User: What chemical problem does this site on a Eubacteriales ATP-binding protein pose for a binder? I am starting from a 74-residue minibinder.

Target: MTLNKFSVTADLDYSPESIDSFINICEGLISCITNDSSAKYFLKTAVDELSVNSIQHGYLKKSGKIRVCIERREDKIYLEIADHGIGIDPSAVNINREAQTEEDLQPNGWAMAILNRISNGVSIRSNHPRGAIVSLSINLPFNH

Starting binder: MSIKRRLKTFIKLLELLIKKFLEEMSEEEINNLRKFIKSLLSGKISKEEYQELKKIYKKLEKQVEKVKKKKKKQ

Predicted complex (target, then binder):
């Protein structure tokens, strides 16, 4: 049995050492709201990538506070991760990849581009008083 | 966070992209993806990471050929 209306917001103090525990908690929450194996795999992977971005870019590979929102409304699942780090310049993230030189190829930029391509789109915006907020959503069923 | 973790996440996203969305990708998008995977293969990565990326690259090319054959029959 899964919940078709569900919302959780959690504030976590976490670090590179605690990220696996954080991902496991999020995986459990995701399993409460969907049995779609592809959706679960994607959402767990998205949480992993977005959390790593917060630690590596927002907190410069140190510790920091992260807010996670996981929400299901009918057949849509929303994921949002917010930090209070140094922020991300939205213009520096190339989520619509076109033919580029080899110097433009970076793993984190491609990961975000793939997240954007697979989901309903990635939104990146500033947090207040500082930091970044990254959000996306998917439709259920998640099979194309 | 280590380079290993980011590469593992990237590989997982690639598998999803190849299996479920490749047919919707333009030739330009596919070419950009090829270039990126090749650049990772030629970089400083572990033997395990190299083998995983090599497997993914083979899966990409197999799926590309499948999609080309399907479109020509249509």
């Amino acid at each position: 049995m899964t919940l078709n209306k569900f919302s959780v917001t959690a504030d976590l103090d976490y670090s590179p050492e605690s990220i696996d525990s954080f991902i496991n908690i999020c995986e459990g929450l995701i399993s409460c709201i969907t049995n779609d194996s592809s959706a679960k795999y994607f959402l767990k992977t998205a949480v992993d990538e977005l959390s790593v971005n917060s630690i590596q870019h927002g907190y410069l590979k140190k510790s920091g506070k992260i807010r996670v929102c996981i929400e299901r409304r009918e057949d849509k699942i929303y994921l949002e991760i917010a930090d209070h780090g140094i922020g991300i310049d939205p213009s520096a993230v190339n989520i619509n990849r076109e033919a580029q030189t080899e110097e433009d190829l970076q793993p984190n930029g491609w990961a975000m581009a793939i997240l954007n391509r697979i989901s309903n789109g990635v939104s990146i915006r500033s947090n207040h008083p500082r930091g970044a907020i990254v959000s996306l959503s998917i439709n259920l069923p998640f099979n194309h | 966070m280590s380079i290993k973790r980011r590469l593992k996440t990237f590989i997982k996203l690639l598998e999803l992209l190849i299996k479920k969305f490749l047919e919707e990708m333009s030739e330009e998008e596919i070419n950009n993806l090829r270039k990126f995977i090749k650049s990772l293969l030629s970089g400083k990565i572990s033997k395990e990471e190299y083998q995983e990326l090599k497997k993914i690259y083979k899966k990409l090319e197999k799926q590309v050929e499948k999609v080309k054959k399907k479109k020509k029959k249509q």

Advisor: The site is mostly helical and mixes aliphatic and aromatic side chains with charged ones. A binder has to cover the greasy surface while leaving the charges access to water or polar partners. The structures here are computed, and every effect on binding is a prediction drawn from them, not a measurement.

User: Is the p.Met1Ser + p.Leu16Thr + p.Asn32Gly + p.Phe36Glu candidate expected to keep, gain or lose binding?

Advisor: Likely to keep it, so the starting design remains the baseline. Ser1 gives up methionine's contacts around target Val52, and Thr16 shifts from target Tyr41 and Phe42 to Ile118. Gly32 loses a hydrogen bond to the target's Glu98 backbone, while Glu36 trades loop packing for a hydrogen bond to target Trp110. Gains and losses may cancel.

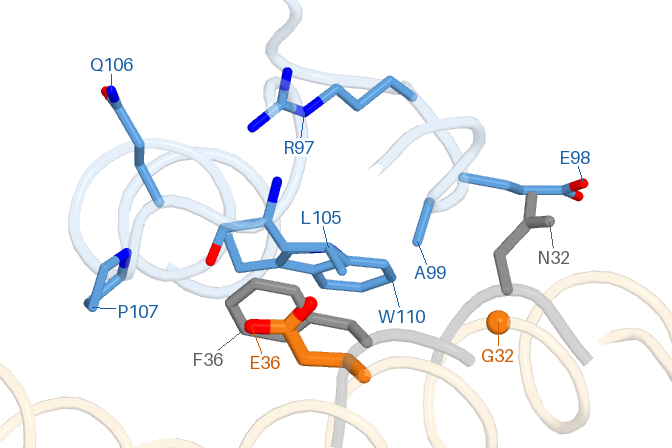
Mutations p.Phe36Glu + p.Asn32Gly near target Glu98, Pro107 and Trp110, with old side chains gray, new ones orange and target residues blue. In every panel, a dashed line is a polar contact in that particular model; a bond that most other predictions lack is treated as absent in the text.

User: Any binding benefit from p.Leu14Trp + p.Phe36Leu?

Advisor: None; it's a predicted liability. In the baseline, binder Leu14 rests against target Ile114, and binder Phe36 covers target Trp110 and the preceding loop. The candidate cannot be placed reliably, so crowding by tryptophan is only a possibility.

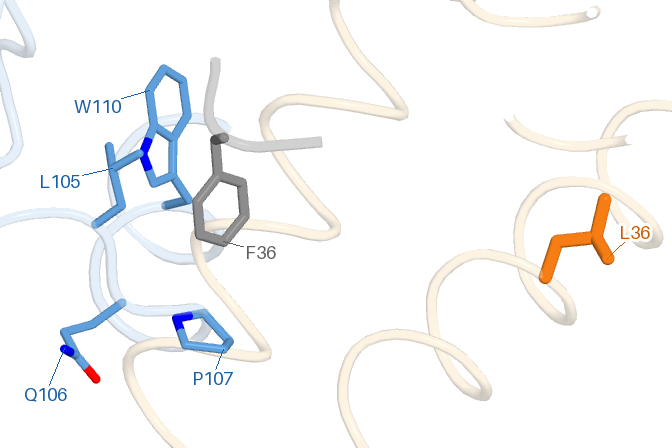
Mutation p.Phe36Leu, overlaid on the baseline pose, with target Leu105, Gln106, Pro107 and Trp110.

User: Tighter or looser binding after p.Arg5Trp + p.Arg6Lys + p.Glu15Gln + p.Phe36Tyr?

Advisor: Far looser, by prediction, with no dependable bound arrangement. Binder Arg5 forms salt bridges with target Asp20 and Asp48, which tryptophan cannot reproduce. That is a plausible cause, but four mutations arrive together.

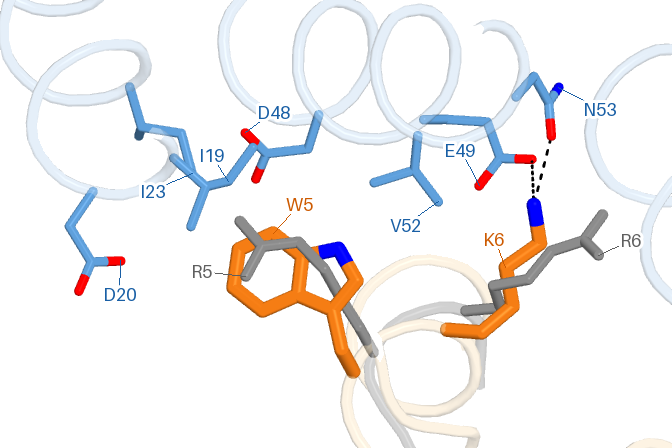
Mutations p.Arg6Lys + p.Arg5Trp with target Asp20, Asp48, Glu49 and Val52.

User: Does p.Leu40Tyr sacrifice binding strength?

Advisor: No, predicted strength improves, and this becomes the baseline. On the binder's second helix, Leu40 only grazes target Pro107, whereas tyrosine settles against it. Aromatic rings pair well with proline, which may explain the gain. Binder Phe10 also reaches that proline, although binder Met1 loses some of its hold.

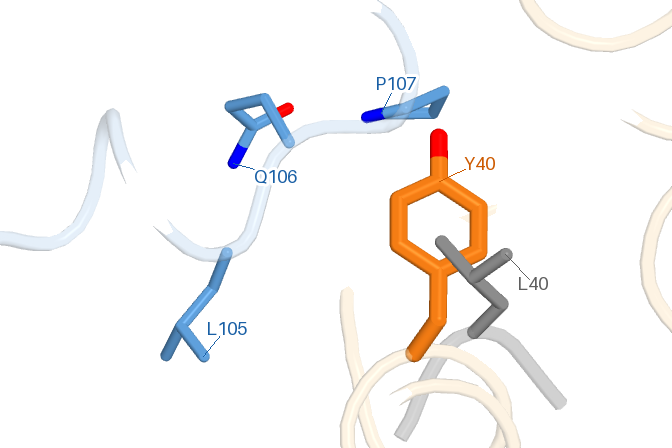
Mutation p.Leu40Tyr beside target Leu105, Gln106 and Pro107.

User: Might p.Arg5Tyr + p.Lys20Met bind the target more poorly?

Advisor: Yes, poorer binding is expected. Tyr5 hydrogen-bonds to target Asp48 but forfeits both salt bridges. Met20 adds contact with target Phe142, apparently too little to compensate.

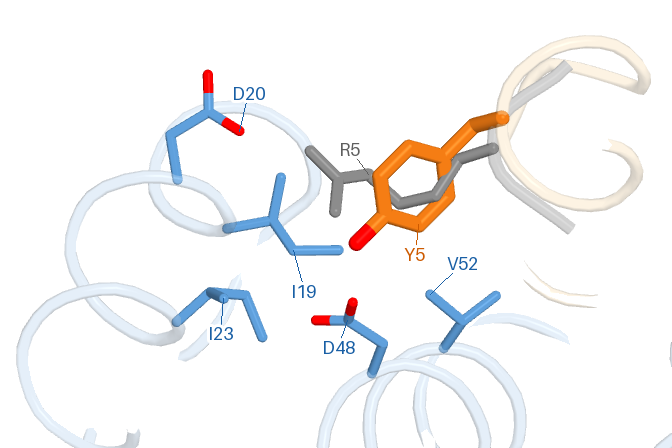
Mutation p.Arg5Tyr among target Ile19, Asp20, Asp48 and Val52.

User: Should p.Phe21Tyr + p.Lys44Phe keep, gain or lose binding?

Advisor: It is predicted to lose binding. The binder's ring at 21 stays on target Ile118 but exchanges Phe142 and Asn143 for His144, perhaps to accommodate its hydroxyl. Binder position 44, in a loop, makes no lasting target contact either way. Either mutation could be responsible.

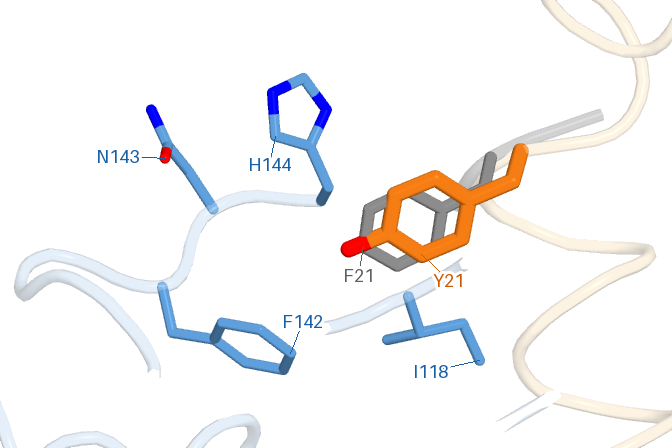
Mutation p.Phe21Tyr with target Ile118, Phe142, Asn143 and His144.

User: Any binding benefit from p.Lys4Glu?

Advisor: None; it's a large predicted liability. Binder Lys4 has no persistent target partner, and the candidate has no trustworthy pose, so contacts don't explain this. Possibly a negative charge is unwelcome near the target's acidic patch.

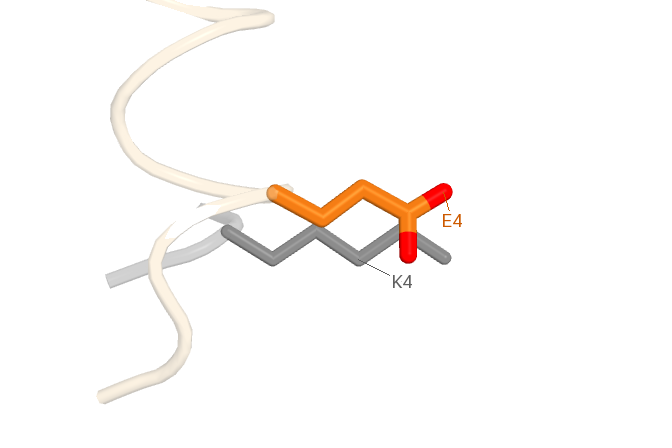
Mutation p.Lys4Glu, with no target residue close enough to draw.

User: Tighter or looser after p.Leu14Tyr?

Advisor: Looser, in the model. Leucine sits against target Ile114, while tyrosine hardly reaches it, and binder Phe21 loses target Phe142 and Asn143. The larger, more polar ring seems to fit poorly here.

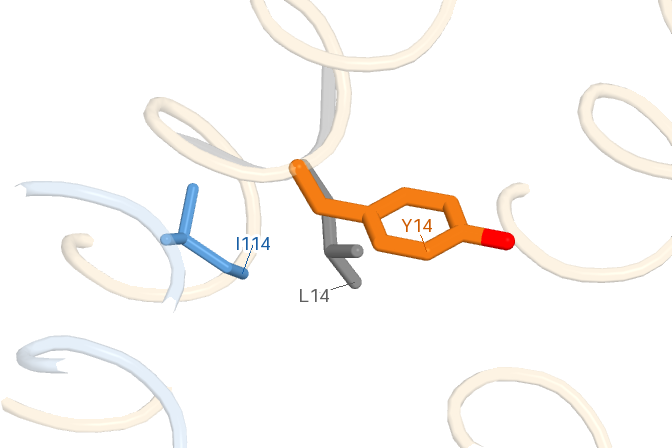
Mutation p.Leu14Tyr beside target Ile114.

User: Does p.Lys20Met + p.Phe36Glu sacrifice binding strength?

Advisor: No, computed strength improves, and both mutations join the baseline. Where Lys20 touches target Asn143, Met20 lies against Ile118, Phe142 and His144, a largely nonpolar patch that should suit an uncharged, flexible chain. Glu36 keeps target Trp110 but releases Leu105 and Gln106. Methionine is the tempting explanation, though neither mutation is tested alone.

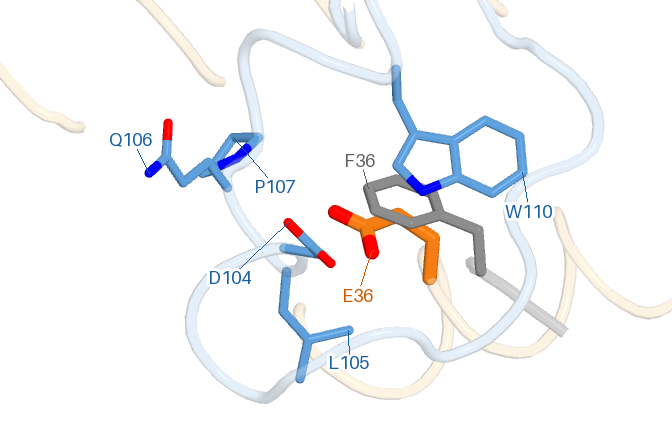
Mutation p.Phe36Glu near target Leu105, Gln106 and Trp110.

User: Might p.Phe10Glu + p.Leu13Ile + p.Phe21Tyr + p.Asn32Leu bind more poorly?

Advisor: Yes, much poorer binding is expected, and no reliable pose emerges. In the baseline, binder Phe10 covers target Trp110 and Ile114, while binder Leu13 nestles among target Phe42, Thr45, Ala111, Ile114 and Leu115. Burying a charge or changing the branching there could be costly, but the effects cannot be separated.

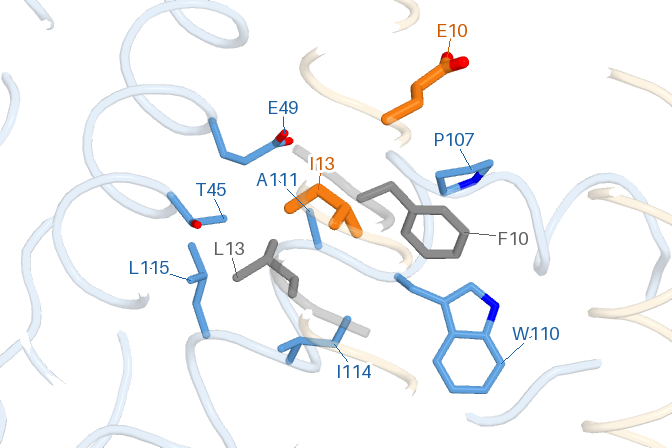
Mutations p.Leu13Ile + p.Phe10Glu with target Thr45, Trp110, Ile114 and Leu115.

User: Would you expect p.Ser2Met + p.Arg6Lys + p.Glu24Asn + p.Asn32Gly to keep, gain or lose binding?

Advisor: A gain is predicted, and all four enter the baseline. Unlike serine, Met2 reaches target Pro16, Val52 and Ile55. Lys6 retains the salt bridge to target Glu49 and hydrogen-bonds to Asn53 instead of Gln56. Asn24 and Gly32 only brush the target, so the benefit plausibly comes from the first two mutations, though none is isolated.

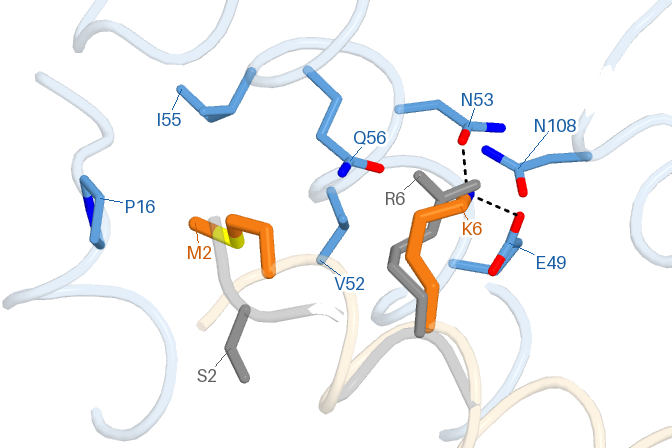
Mutations p.Arg6Lys + p.Ser2Met with target Pro16, Glu49, Val52, Asn53 and Ile55.

User: Any binding benefit from p.Arg5Tyr + p.Lys44Phe?

Advisor: None; the predicted penalty is large. Tyr5 touches target Ile19 and Ile23, but a hydrogen bond to Asp20 replaces the salt bridges to Asp20 and Asp48. Lost charge pairing probably hurts, although binder Phe44 may contribute even without a stable target contact.

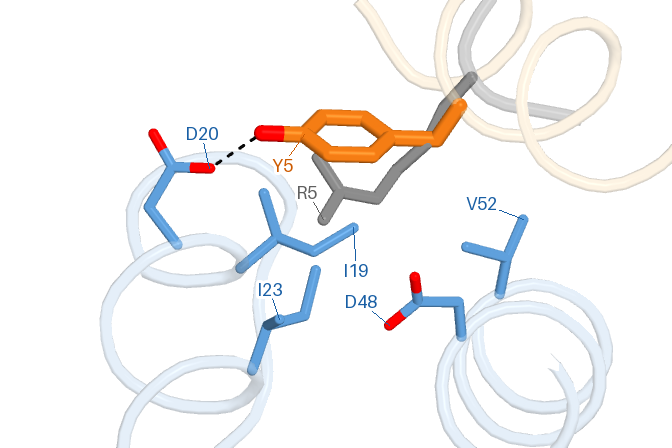
Mutation p.Arg5Tyr near target Ile19, Asp20, Ile23 and Asp48.

User: Tighter or looser after p.Leu14Tyr + p.Glu28Lys?

Advisor: Much looser, by prediction. Tyr14 again slips away from target Ile114, echoing its effect alone. Lys28 might seem a natural partner for target Glu98, but no lasting pair forms.

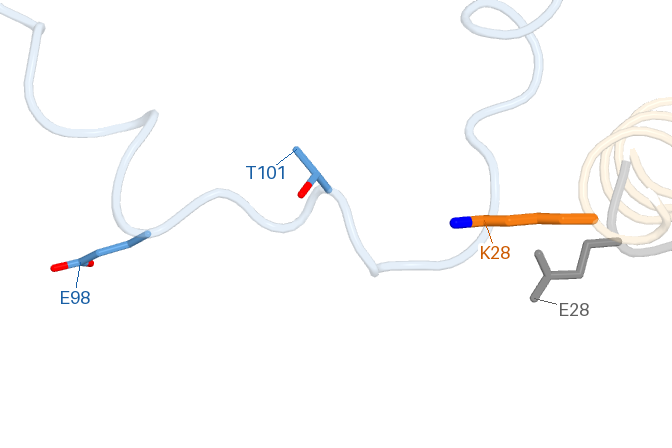
Mutation p.Glu28Lys with target Glu98 and Thr101.

User: Does p.Lys6Glu sacrifice binding strength?

Advisor: Yes, a great deal of predicted strength goes. The salt bridge to target Glu49 and hydrogen bond to Asn53 disappear, and binder Met2 loses its hydrophobic contacts. Repulsion between the glutamates probably unsettles this end of the first helix.

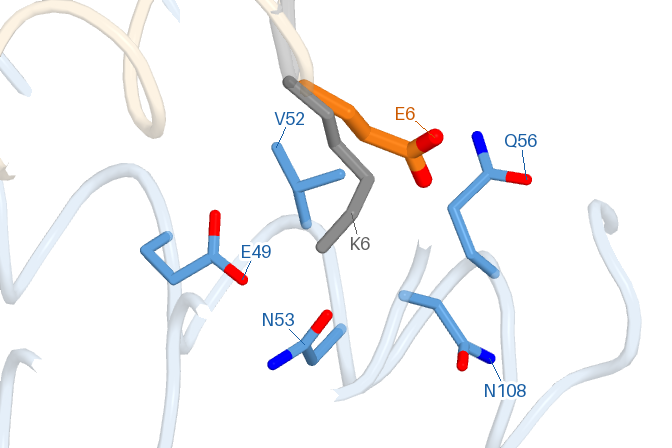
Mutation p.Lys6Glu near target Glu49, Val52, Asn53 and Gln56.

User: Might p.Lys44Phe alone bind more poorly?

Advisor: Yes, far poorer binding is expected. Neither side chain holds onto the target, so direct contacts offer no explanation, though binder Met20 loses target Ile118 and binder Phe21 loses target Arg117. This cautions against blaming the tyrosines alone in the earlier pairs containing this mutation.

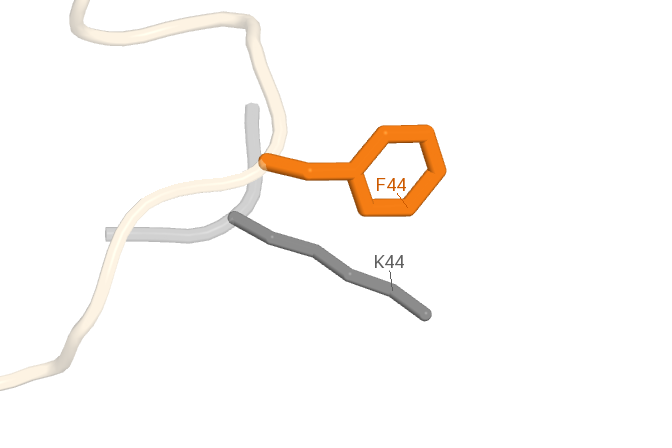
Mutation p.Lys44Phe, with no target residue near enough to show.

User: Is p.Leu16Ile expected to keep, gain or lose binding?

Advisor: Likely to keep it, and the baseline retains leucine. Isoleucine preserves contact with target Phe42 and adds Tyr41 and Ile118. Touching more residues need not mean a better fit.

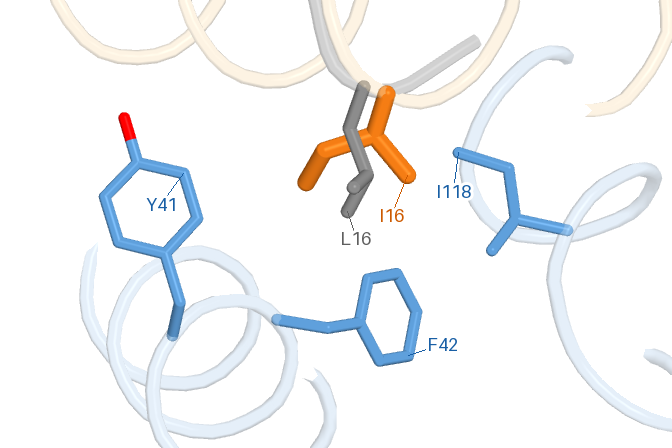
Mutation p.Leu16Ile among target Tyr41, Phe42 and Ile118.

User: Any binding benefit from p.Lys6Leu + p.Leu17Tyr + p.Glu29Val + p.Leu33Met?

Advisor: None; it's a modelled liability. Tyr17 and Met33 keep their predecessors' target partners. However, Leu6 cannot form the salt bridge to target Glu49, nor Val29 the one to target Arg117, so lost charge pairing is a reasonable suspect.

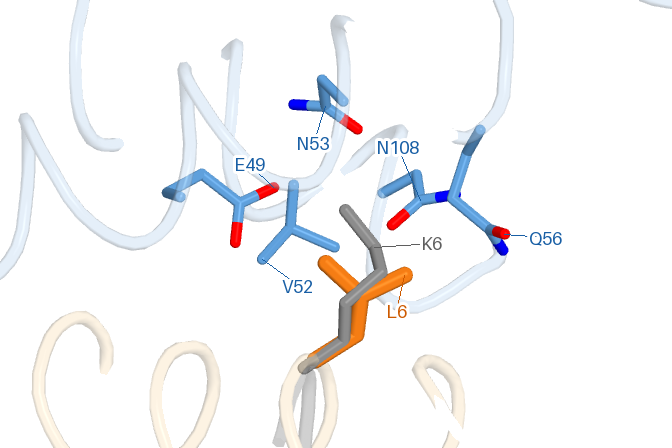
Mutation p.Lys6Leu beside target Glu49, Val52 and Gln56.

User: Which design comes out best overall?

Advisor: The one carrying p.Ser2Met + p.Arg6Lys + p.Lys20Met + p.Glu24Asn + p.Asn32Gly + p.Phe36Glu + p.Leu40Tyr. It is predicted to bind far better than the start, with a confidently modelled interface.

Final binder: MMIKRKLKTFIKLLELLIKMFLENMSEEEINGLRKEIKSYLSGKISKEEYQELKKIYKKLEKQVEKVKKKKKKQ

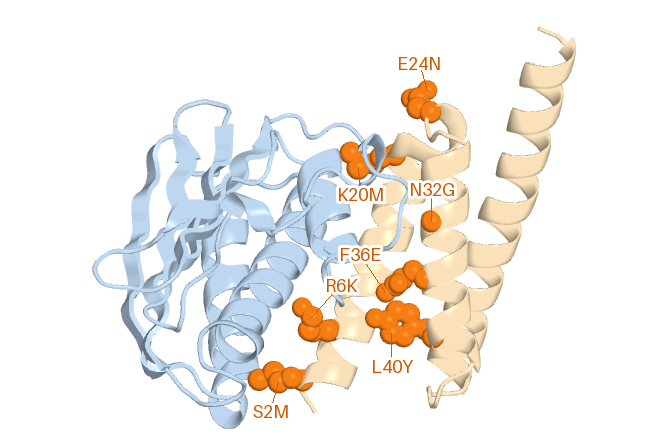
The whole final complex, with the target pale blue, the binder pale orange and side chains that differ from the start as orange spheres.

User: What does this target want from a binder?

Advisor: The predictions favor a hydrophobic face on the first helix, flanked by complementary charges. Binder Phe10, Leu13, Leu14, Leu17 and Phe21 cover the target surface around Phe42, Trp110, Ile114 and Ile118, with leucine or isoleucine acceptable at binder position 16. Positive side chains at binder positions 5 and 6 meet target Asp20, Asp48 and Glu49, while binder Glu29 pairs with target Arg117. Tyrosine at binder position 40 helps on its own, and methionines at 2 and 20 extend the nonpolar coverage within favorable combinations.

The predictions argue against glutamate at binder positions 4 and 6, bulky aromatics at 14 and phenylalanine at 44. Less certainly, because the evidence comes from combined mutations, they also disfavor replacing binder Arg5 with an aromatic, adding a hydroxyl at 21 or putting a charge at 10.